Editing a minibinder against a Tatumella histone acetyltransferase

Our target was a histone acetyltransferase from Tatumella, possibly a single domain of it. The site combined a helical surface rich in aromatic residues with neighbouring strands and loops.

Target sequence: MAVKYQKVDPQMDLFEVYKEHMQPFIQDLFGWDEQFQKQGFSRALRREDFRWVIIDDVKAGIIHRQAENENIKISLLVIFRQFQRRGYGYRLMTSLVDSTGAGKTLTWNCLKNNVPALALYDKIEATERTETDYFYCYTYQNPRLVRNQ

The starting minibinder, 92 residues long: SELEELIDQFLKYKDKMEYALEVAEESDDKDEALEISKIFIERMEKIIEEILKAIEDNDDDELEEKKKQLKKYVKYLKFWEEQSGHFSISEK

The predicted pose of the binder on its target:
Amino acid sequence: MAVKYQKVDPQMDLFEVYKEHMQPFIQDLFGWDEQFQKQGFSRALRREDFRWVIIDDVKAGIIHRQAENENIKISLLVIFRQFQRRGYGYRLMTSLVDSTGAGKTLTWNCLKNNVPALALYDKIEATERTETDYFYCYTYQNPRLVRNQ
Amino acid sequence: SELEELIDQFLKYKDKMEYALEVAEESDDKDEALEISKIFIERMEKIIEEILKAIEDNDDDELEEKKKQLKKYVKYLKFWEEQSGHFSISEK
Repeated sequence: MAVKYQKVDPQMDLFEVYKEHMQPFIQDLFGWDEQFQKQGFSRALRREDFRWVIIDDVKAGIIHRQAENENIKISLLVIFRQFQRRGYGYRLMTSLVDSTGAGKTLTWNCLKNNVPALALYDKIEATERTETDYFYCYTYQNPRLVRNQ
Repeated sequence: SELEELIDQFLKYKDKMEYALEVAEESDDKDEALEISKIFIERMEKIIEEILKAIEDNDDDELEEKKKQLKKYVKYLKFWEEQSGHFSISEK
């Protein structure tokens, strides 16, 4: 039941993981340019914020998350192909929502053409969904108030 | 025109990237992303030079090809801006 996280290996090719997951969707939107994507990836997704996602004692995927004040932002969430269709994405998202403390938020974005991920996220009781040109932007806000002492 | 609007958008992103690079070079927090940005800025400058030459030469076929290329690059830059952190100086 518990989802665990572990630092990724220093030699892991994180851009290749990103590319394998995102390239089909980006190709369909406006085409894939390797150098543009590498530049964007290295500027936006700091290596130190990546973790292995461990479910049922296996490294099932990769997550990029960062704390920003009272918010946790998920910028990339990958369940590896061999572990897909086992409910791991739902278990991961539920775990992230359940671990979002009182007075805190969890945010994540999804490409509008990523139909499988949108189907997963529609099952998650997000507080709000907004949009930009390319993304739906989800927010979960823990409804409990921070206790005053 | 559409081409002028695309060039304006492209140069706006280039300016943001150049500013971010200048700020990073003045700090002790240098990384591989900054070196990639330098290479990318040079590529963006070359694209603009090619467009200007196509205009000067009245090469309508080349200009249309470069216009398509410019549209694609502007979409890429917008994608990463929407993902946030790509060109932002004030976010982190």

Every structure and binding effect here was predicted by a model, and experiments might show something different.

At the start, the binder's second helix lay against target Phe36, Gln39 and Arg43, while its third reached from the target's helices to the loop around target Asp133. Each design was made from the running best and compared with it.

1. We begin with Y76G/K92R. Binder Tyr76 lay against target Phe30, Asp33 and Phe36 and hydrogen-bonded to the nearby backbone; Lys92 had no lasting contact. Predicted affinity rose sharply, and this became the running best. Gly76 only grazed the target and Arg92 stayed free, but binder Trp80 gained target Phe36, and binder Phe40 gained target Arg43. Removing the ring may have let the helices settle, though neither edit was tested alone.

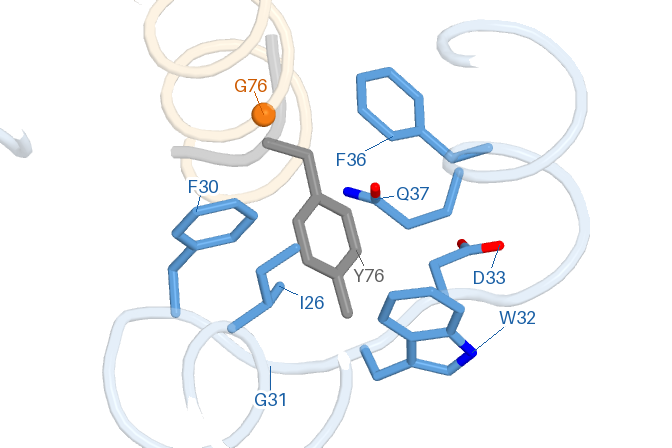
Y76G near target Phe30, Asp33 and Phe36, with the old side chain gray, the new orange and target residues blue. Here and below, any dashes link polar atoms that lie close in one sampled model; the description keeps to bonds found in a majority of the models.

2. E82I replaced a third-helix glutamate that hydrogen-bonded to target Thr132 and the backbone of Asp133 and Tyr134. Predicted affinity fell, so the edit was dropped. Isoleucine still met target Thr132 and Phe135, but those bonds vanished and binder Lys78 left the loop. The bonds apparently outweighed glutamate's repulsion from target Asp133.

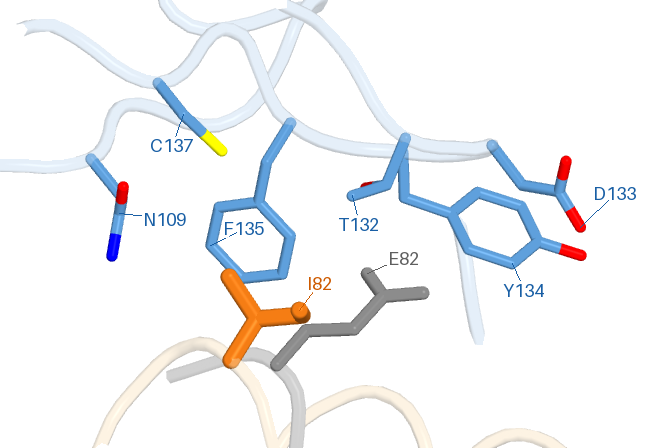
E82I beside target Thr132, Asp133, Tyr134 and Phe135.

3. Next came I36T/F40Y/W80L. Binder Ile36 and Phe40 both touched target Gln39 and Arg43, while Trp80 nestled among target Tyr18, Phe36, Gln37, Gly40, Phe41 and Ala44. Predicted affinity decreased greatly, and the running best stood. In a shifted pose, Leu80 reached only target Phe36 and Gly40. Leucine probably underfilled the space beside that glycine, although the other edits may have contributed.

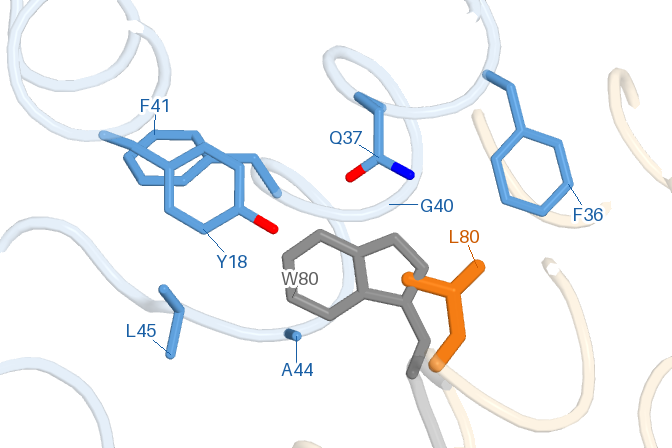
W80L among target Tyr18, Phe36, Gly40 and Phe41.

4. In R43K/K75I/E82K, the binder's own Arg43 had bonded to target Gln39, Lys75 had touched target Phe30, and Glu82 had held the target loop. The set was predicted to weaken binding severely and was discarded. The pose moved, and although Lys43 paired with target Asp33, Lys82 made only a backbone bond to target Lys73. Losing the loop bonds was again a plausible cause.

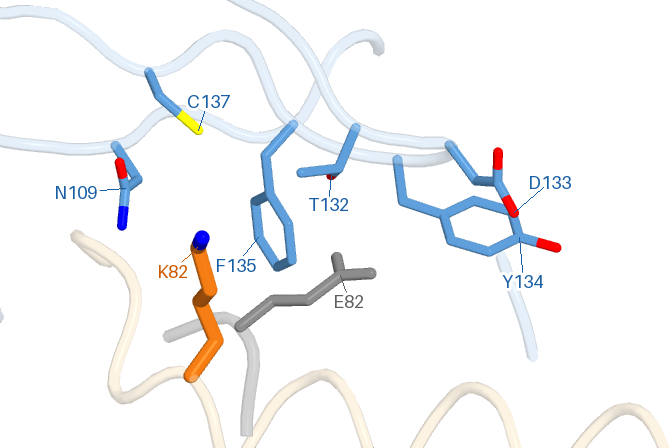
E82K beside target Thr132, Asp133 and Tyr134.

5. W80I/E82F changed both the tryptophan lying over target Gly40 and the glutamate bonded to target Thr132. Predicted affinity fell steeply, and neither edit was kept. No reliable bound arrangement emerged, perhaps because two anchors went at once.

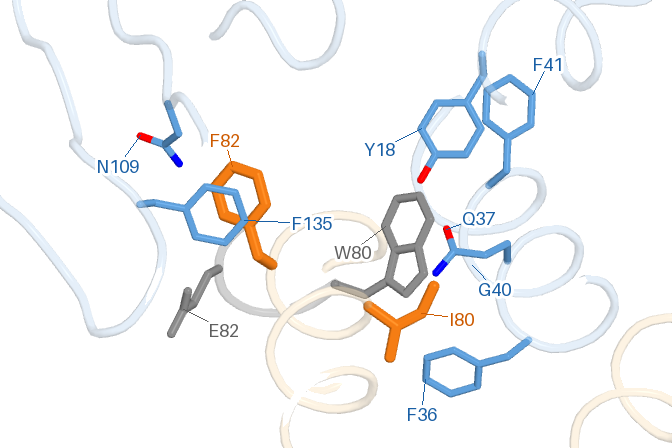
W80I/E82F with target Tyr18, Phe36, Phe41 and Phe135.

6. H86F altered a binder loop histidine that had no persistent target contact in the running best. Predicted affinity increased, and the edit was carried forward. Phe86 rested on target Gly40, Arg43 and Ala44, with a backbone hydrogen bond to that arginine. The less polar ring probably covered this helical patch better.

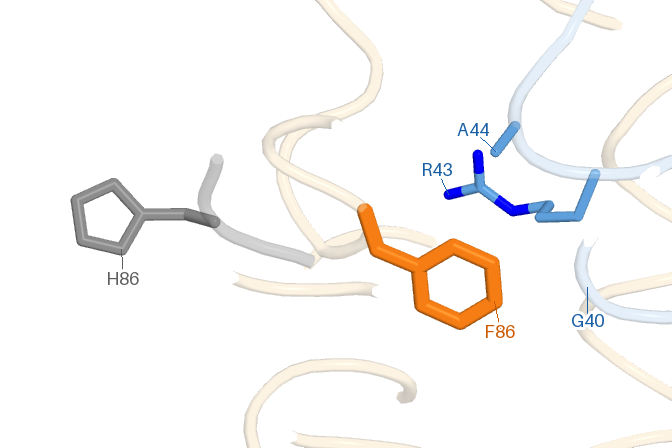
H86F near target Gly40, Arg43 and Ala44, with the old binder laid onto the new pose.

7. Consider A33S/F40L/E91M. Binder Ala33 touched target Arg43, Phe40 spanned target Phe36, Gln39, Gly40 and Arg43, and Glu91 was free of the target. Predicted affinity decreased, leaving the running best in place. The pose shifted, Ser33 met target Ser42, and Leu40 kept only target Phe36 and Gln39. Reduced coverage of the target helix may explain the loss.

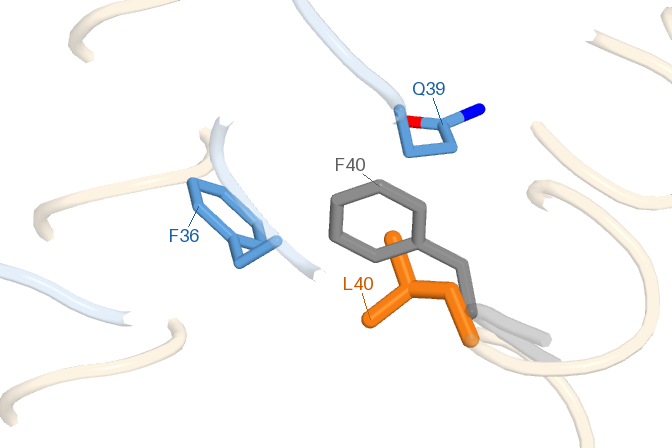
F40L against target Phe36 and Gln39, with the old binder laid onto the new pose.

8. F87P replaced a binder loop residue with no regular partner on the target. Predicted affinity was essentially unchanged, and the edit was not adopted. Proline found no partner either, suggesting that the ring had contributed little.

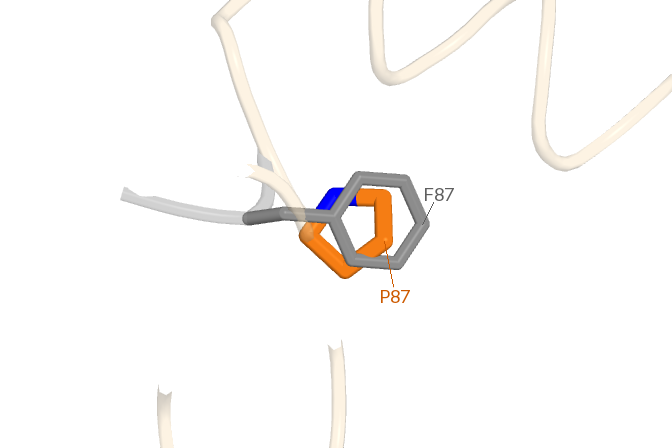
F87P, with no target residue close enough to be drawn.

9. Before K78D/W80F/G85Y, binder Lys78 formed a salt bridge with target Asp133, Trp80 filled its aromatic pocket, and Gly85 brushed target Lys73. A large fall in predicted affinity ruled the set out. Tyr85 reached target Ala44, but the bridge disappeared and Phe80 missed target Tyr18 and Ala44. Both the charge reversal and the smaller ring could have hurt.

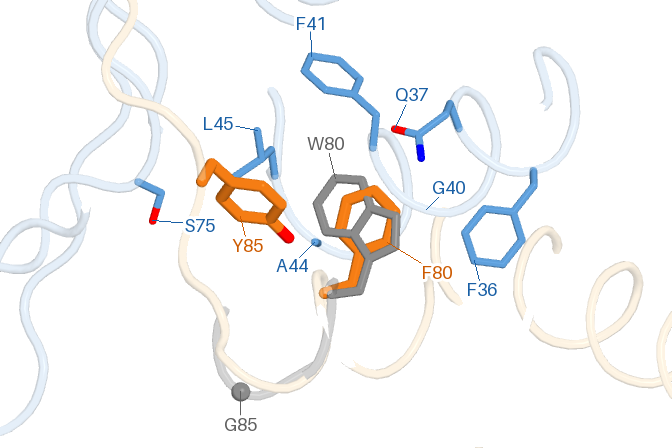
W80F/G85Y with target Phe36, Gly40, Phe41 and Ala44.

10. F79G removed a third-helix ring surrounded by target Met22, Ile26, Phe30, Leu111, Tyr134 and Phe135. This alone was predicted to weaken binding greatly, and Phe79 stayed. The edited binder could not be placed with confidence. Glycine presumably emptied a hydrophobic pocket and may have loosened the helix.

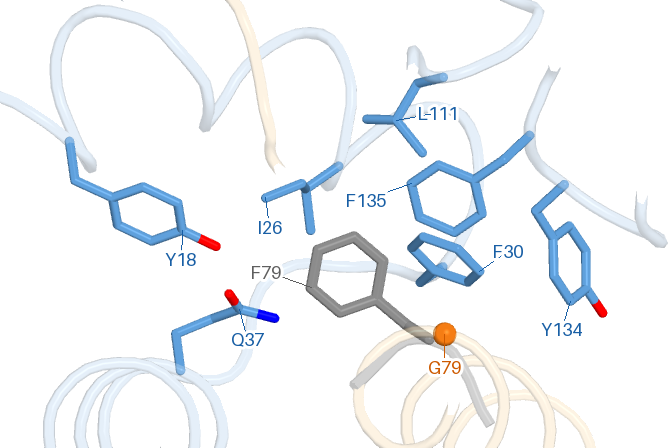
F79G among target Ile26, Phe30, Leu111, Tyr134 and Phe135.

11. A33G/Y73R/L77D involved binder Ala33, on target Arg43, and Tyr73 and Leu77, both on target Phe36. Predicted affinity decreased sharply, and the running best held. Gly33 lost its contact, while Arg73 and Asp77 remained against the target ring. Charged groups were probably poor company for that nonpolar surface, though no edit was isolated.

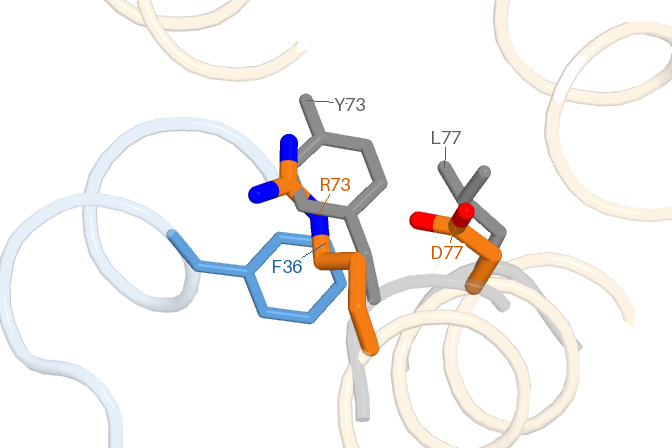
Y73R/L77D around target Phe36.

12. For D29V/S37D/F40W, binder Asp29 had no stable contact, Ser37 hydrogen-bonded to target Arg43, and Phe40 lay along the same target helix. Predicted affinity rose, giving a new running best. With the pose shifted, Asp37 formed a salt bridge to target Arg43, and Trp40 kept the ring contacts while adding a hydrogen bond to target Gln39. Either gain could have helped; Val29 remained unengaged.

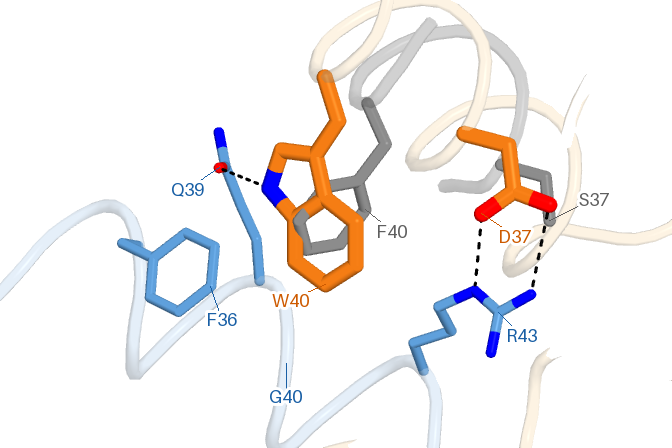
S37D/F40W facing target Phe36, Gln39, Gly40 and Arg43.

13. Then came A33P/Y73W/F87P. Binder Ala33 touched target Arg43, Phe87 skimmed it, and Tyr73 leaned on target Phe36. The combination was predicted to strengthen binding and was carried forward. The new residues kept the same partners, and binder Glu32 gained a hydrogen bond to target Ser42. Since F87P had been neutral earlier, a broader ring at 73 or a stiffer backbone at 33 seemed the likelier cause.

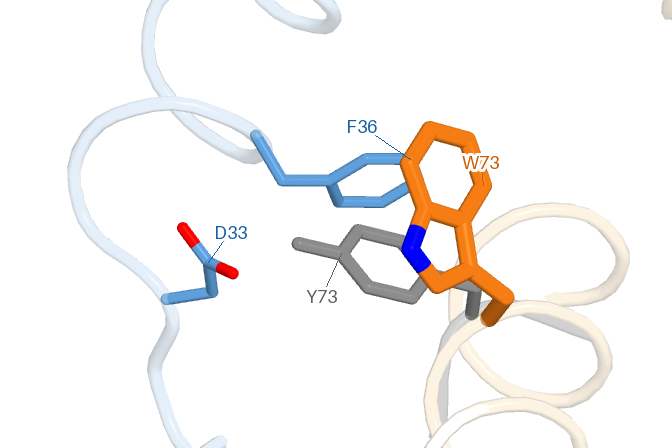
Y73W beside target Asp33 and Phe36.

14. Of the residues changed in L3I/I36V/K67H, only binder Ile36 consistently met the target, at Gln39 and Arg43. Predicted affinity held about level, so the running best remained. Valine preserved both contacts, and the other two positions stayed off the interface, which probably explains the indifference.

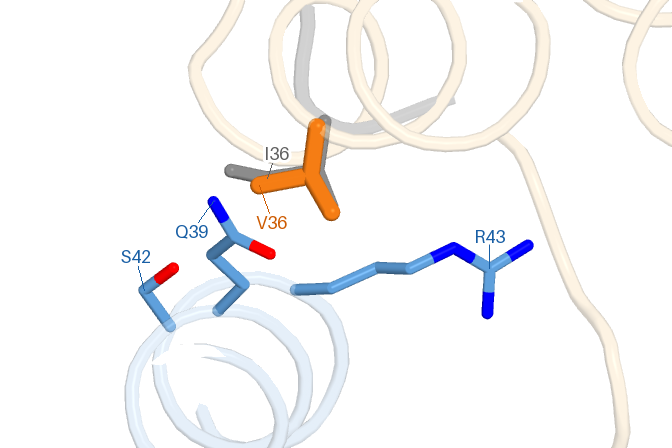
I36V near target Gln39, Ser42 and Arg43.

15. I36V was then tried alone, shortening the same side chain against target Gln39 and Arg43. Predicted affinity hardly moved, and Ile36 was retained. With both contacts intact, isoleucine's extra carbon appeared dispensable.

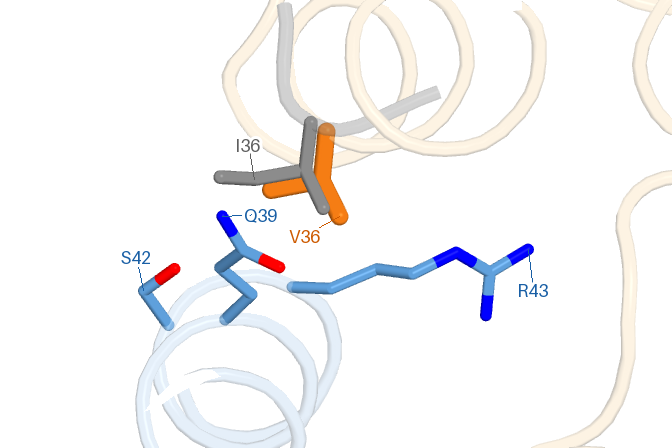
I36V alone, near target Gln39, Ser42 and Arg43.

16. L77G took away a third-helix side chain resting on target Phe36. Predicted affinity fell a long way, and the edit was rejected. Gly77 scarcely reached that ring, and the binder's second helix lost packing against target Arg43. Together with design 11, this suggested a need for nonpolar bulk here, although glycine may also have destabilized the helix.

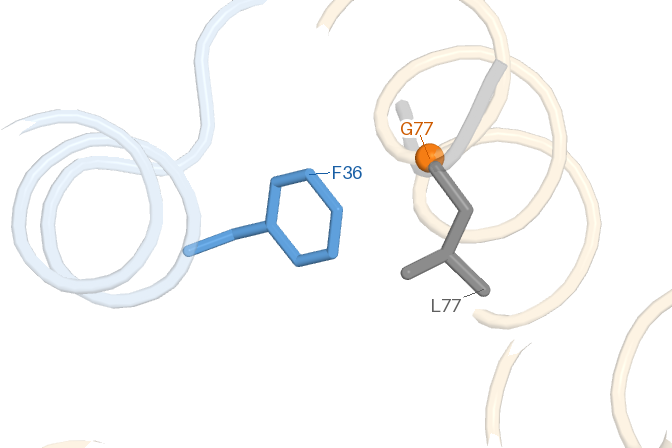
L77G beside target Phe36.

17. I36L/D37M/F86L changed three binder residues around target Arg43: Ile36 and Phe86 pressed against it, and Asp37 paired with its charge. Predicted affinity decreased greatly, and the set was left behind. Met37 touched the arginine without a salt bridge, Leu36 moved to target Ser42 while keeping Gln39, and Leu86 disengaged. Loosening the whole grip on that arginine was the likely cost.

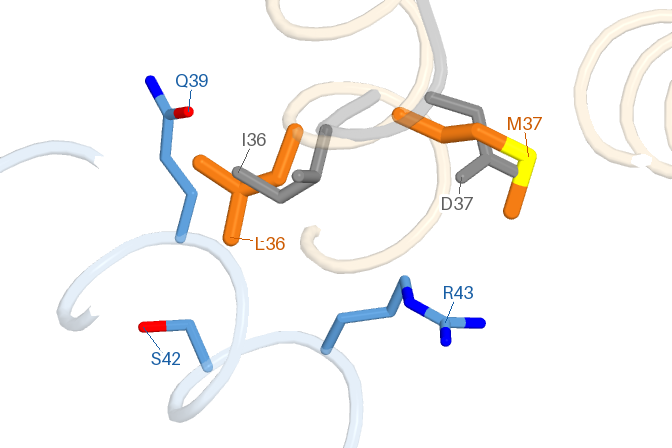
I36L/D37M facing target Gln39, Ser42 and Arg43.

The overall best was design 13, with predicted affinity far above the start and a confidently modelled interface. It carried D29V/A33P/S37D/F40W/Y73W/Y76G/H86F/F87P/K92R.

Its sequence: SELEELIDQFLKYKDKMEYALEVAEESDVKDEPLEIDKIWIERMEKIIEEILKAIEDNDDDELEEKKKQLKKWVKGLKFWEEQSGFPSISER

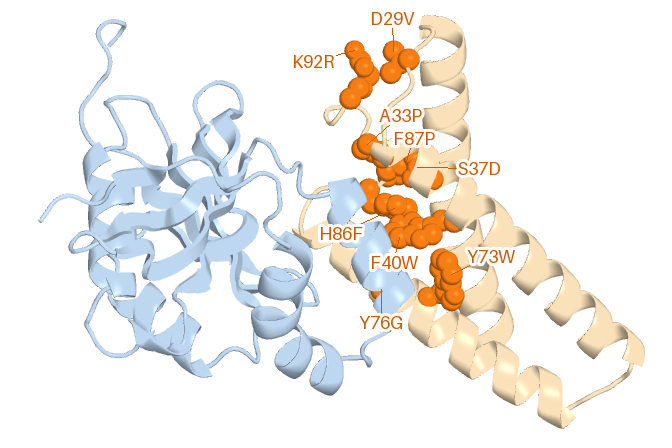
The final complex, with the target pale blue, the binder pale orange and side chains that differ from the start as orange spheres.

So what did this target want? The predictions favored a third helix with Phe79 and Trp80 filling the hydrophobic pockets, Leu77 and an aromatic residue at 73 covering target Phe36, and Glu82 bonding to the target loop beside binder Lys78. They also favored phenylalanine at binder position 86 and accepted isoleucine or valine at 36. On evidence from combined edits only, they preferred glycine at 76, proline at 33, tryptophan at 40 and aspartate at 37, facing target Arg43. They argued against shrinking the aromatic anchors, putting charges against target Phe36, and giving up Glu82's hydrogen bonds.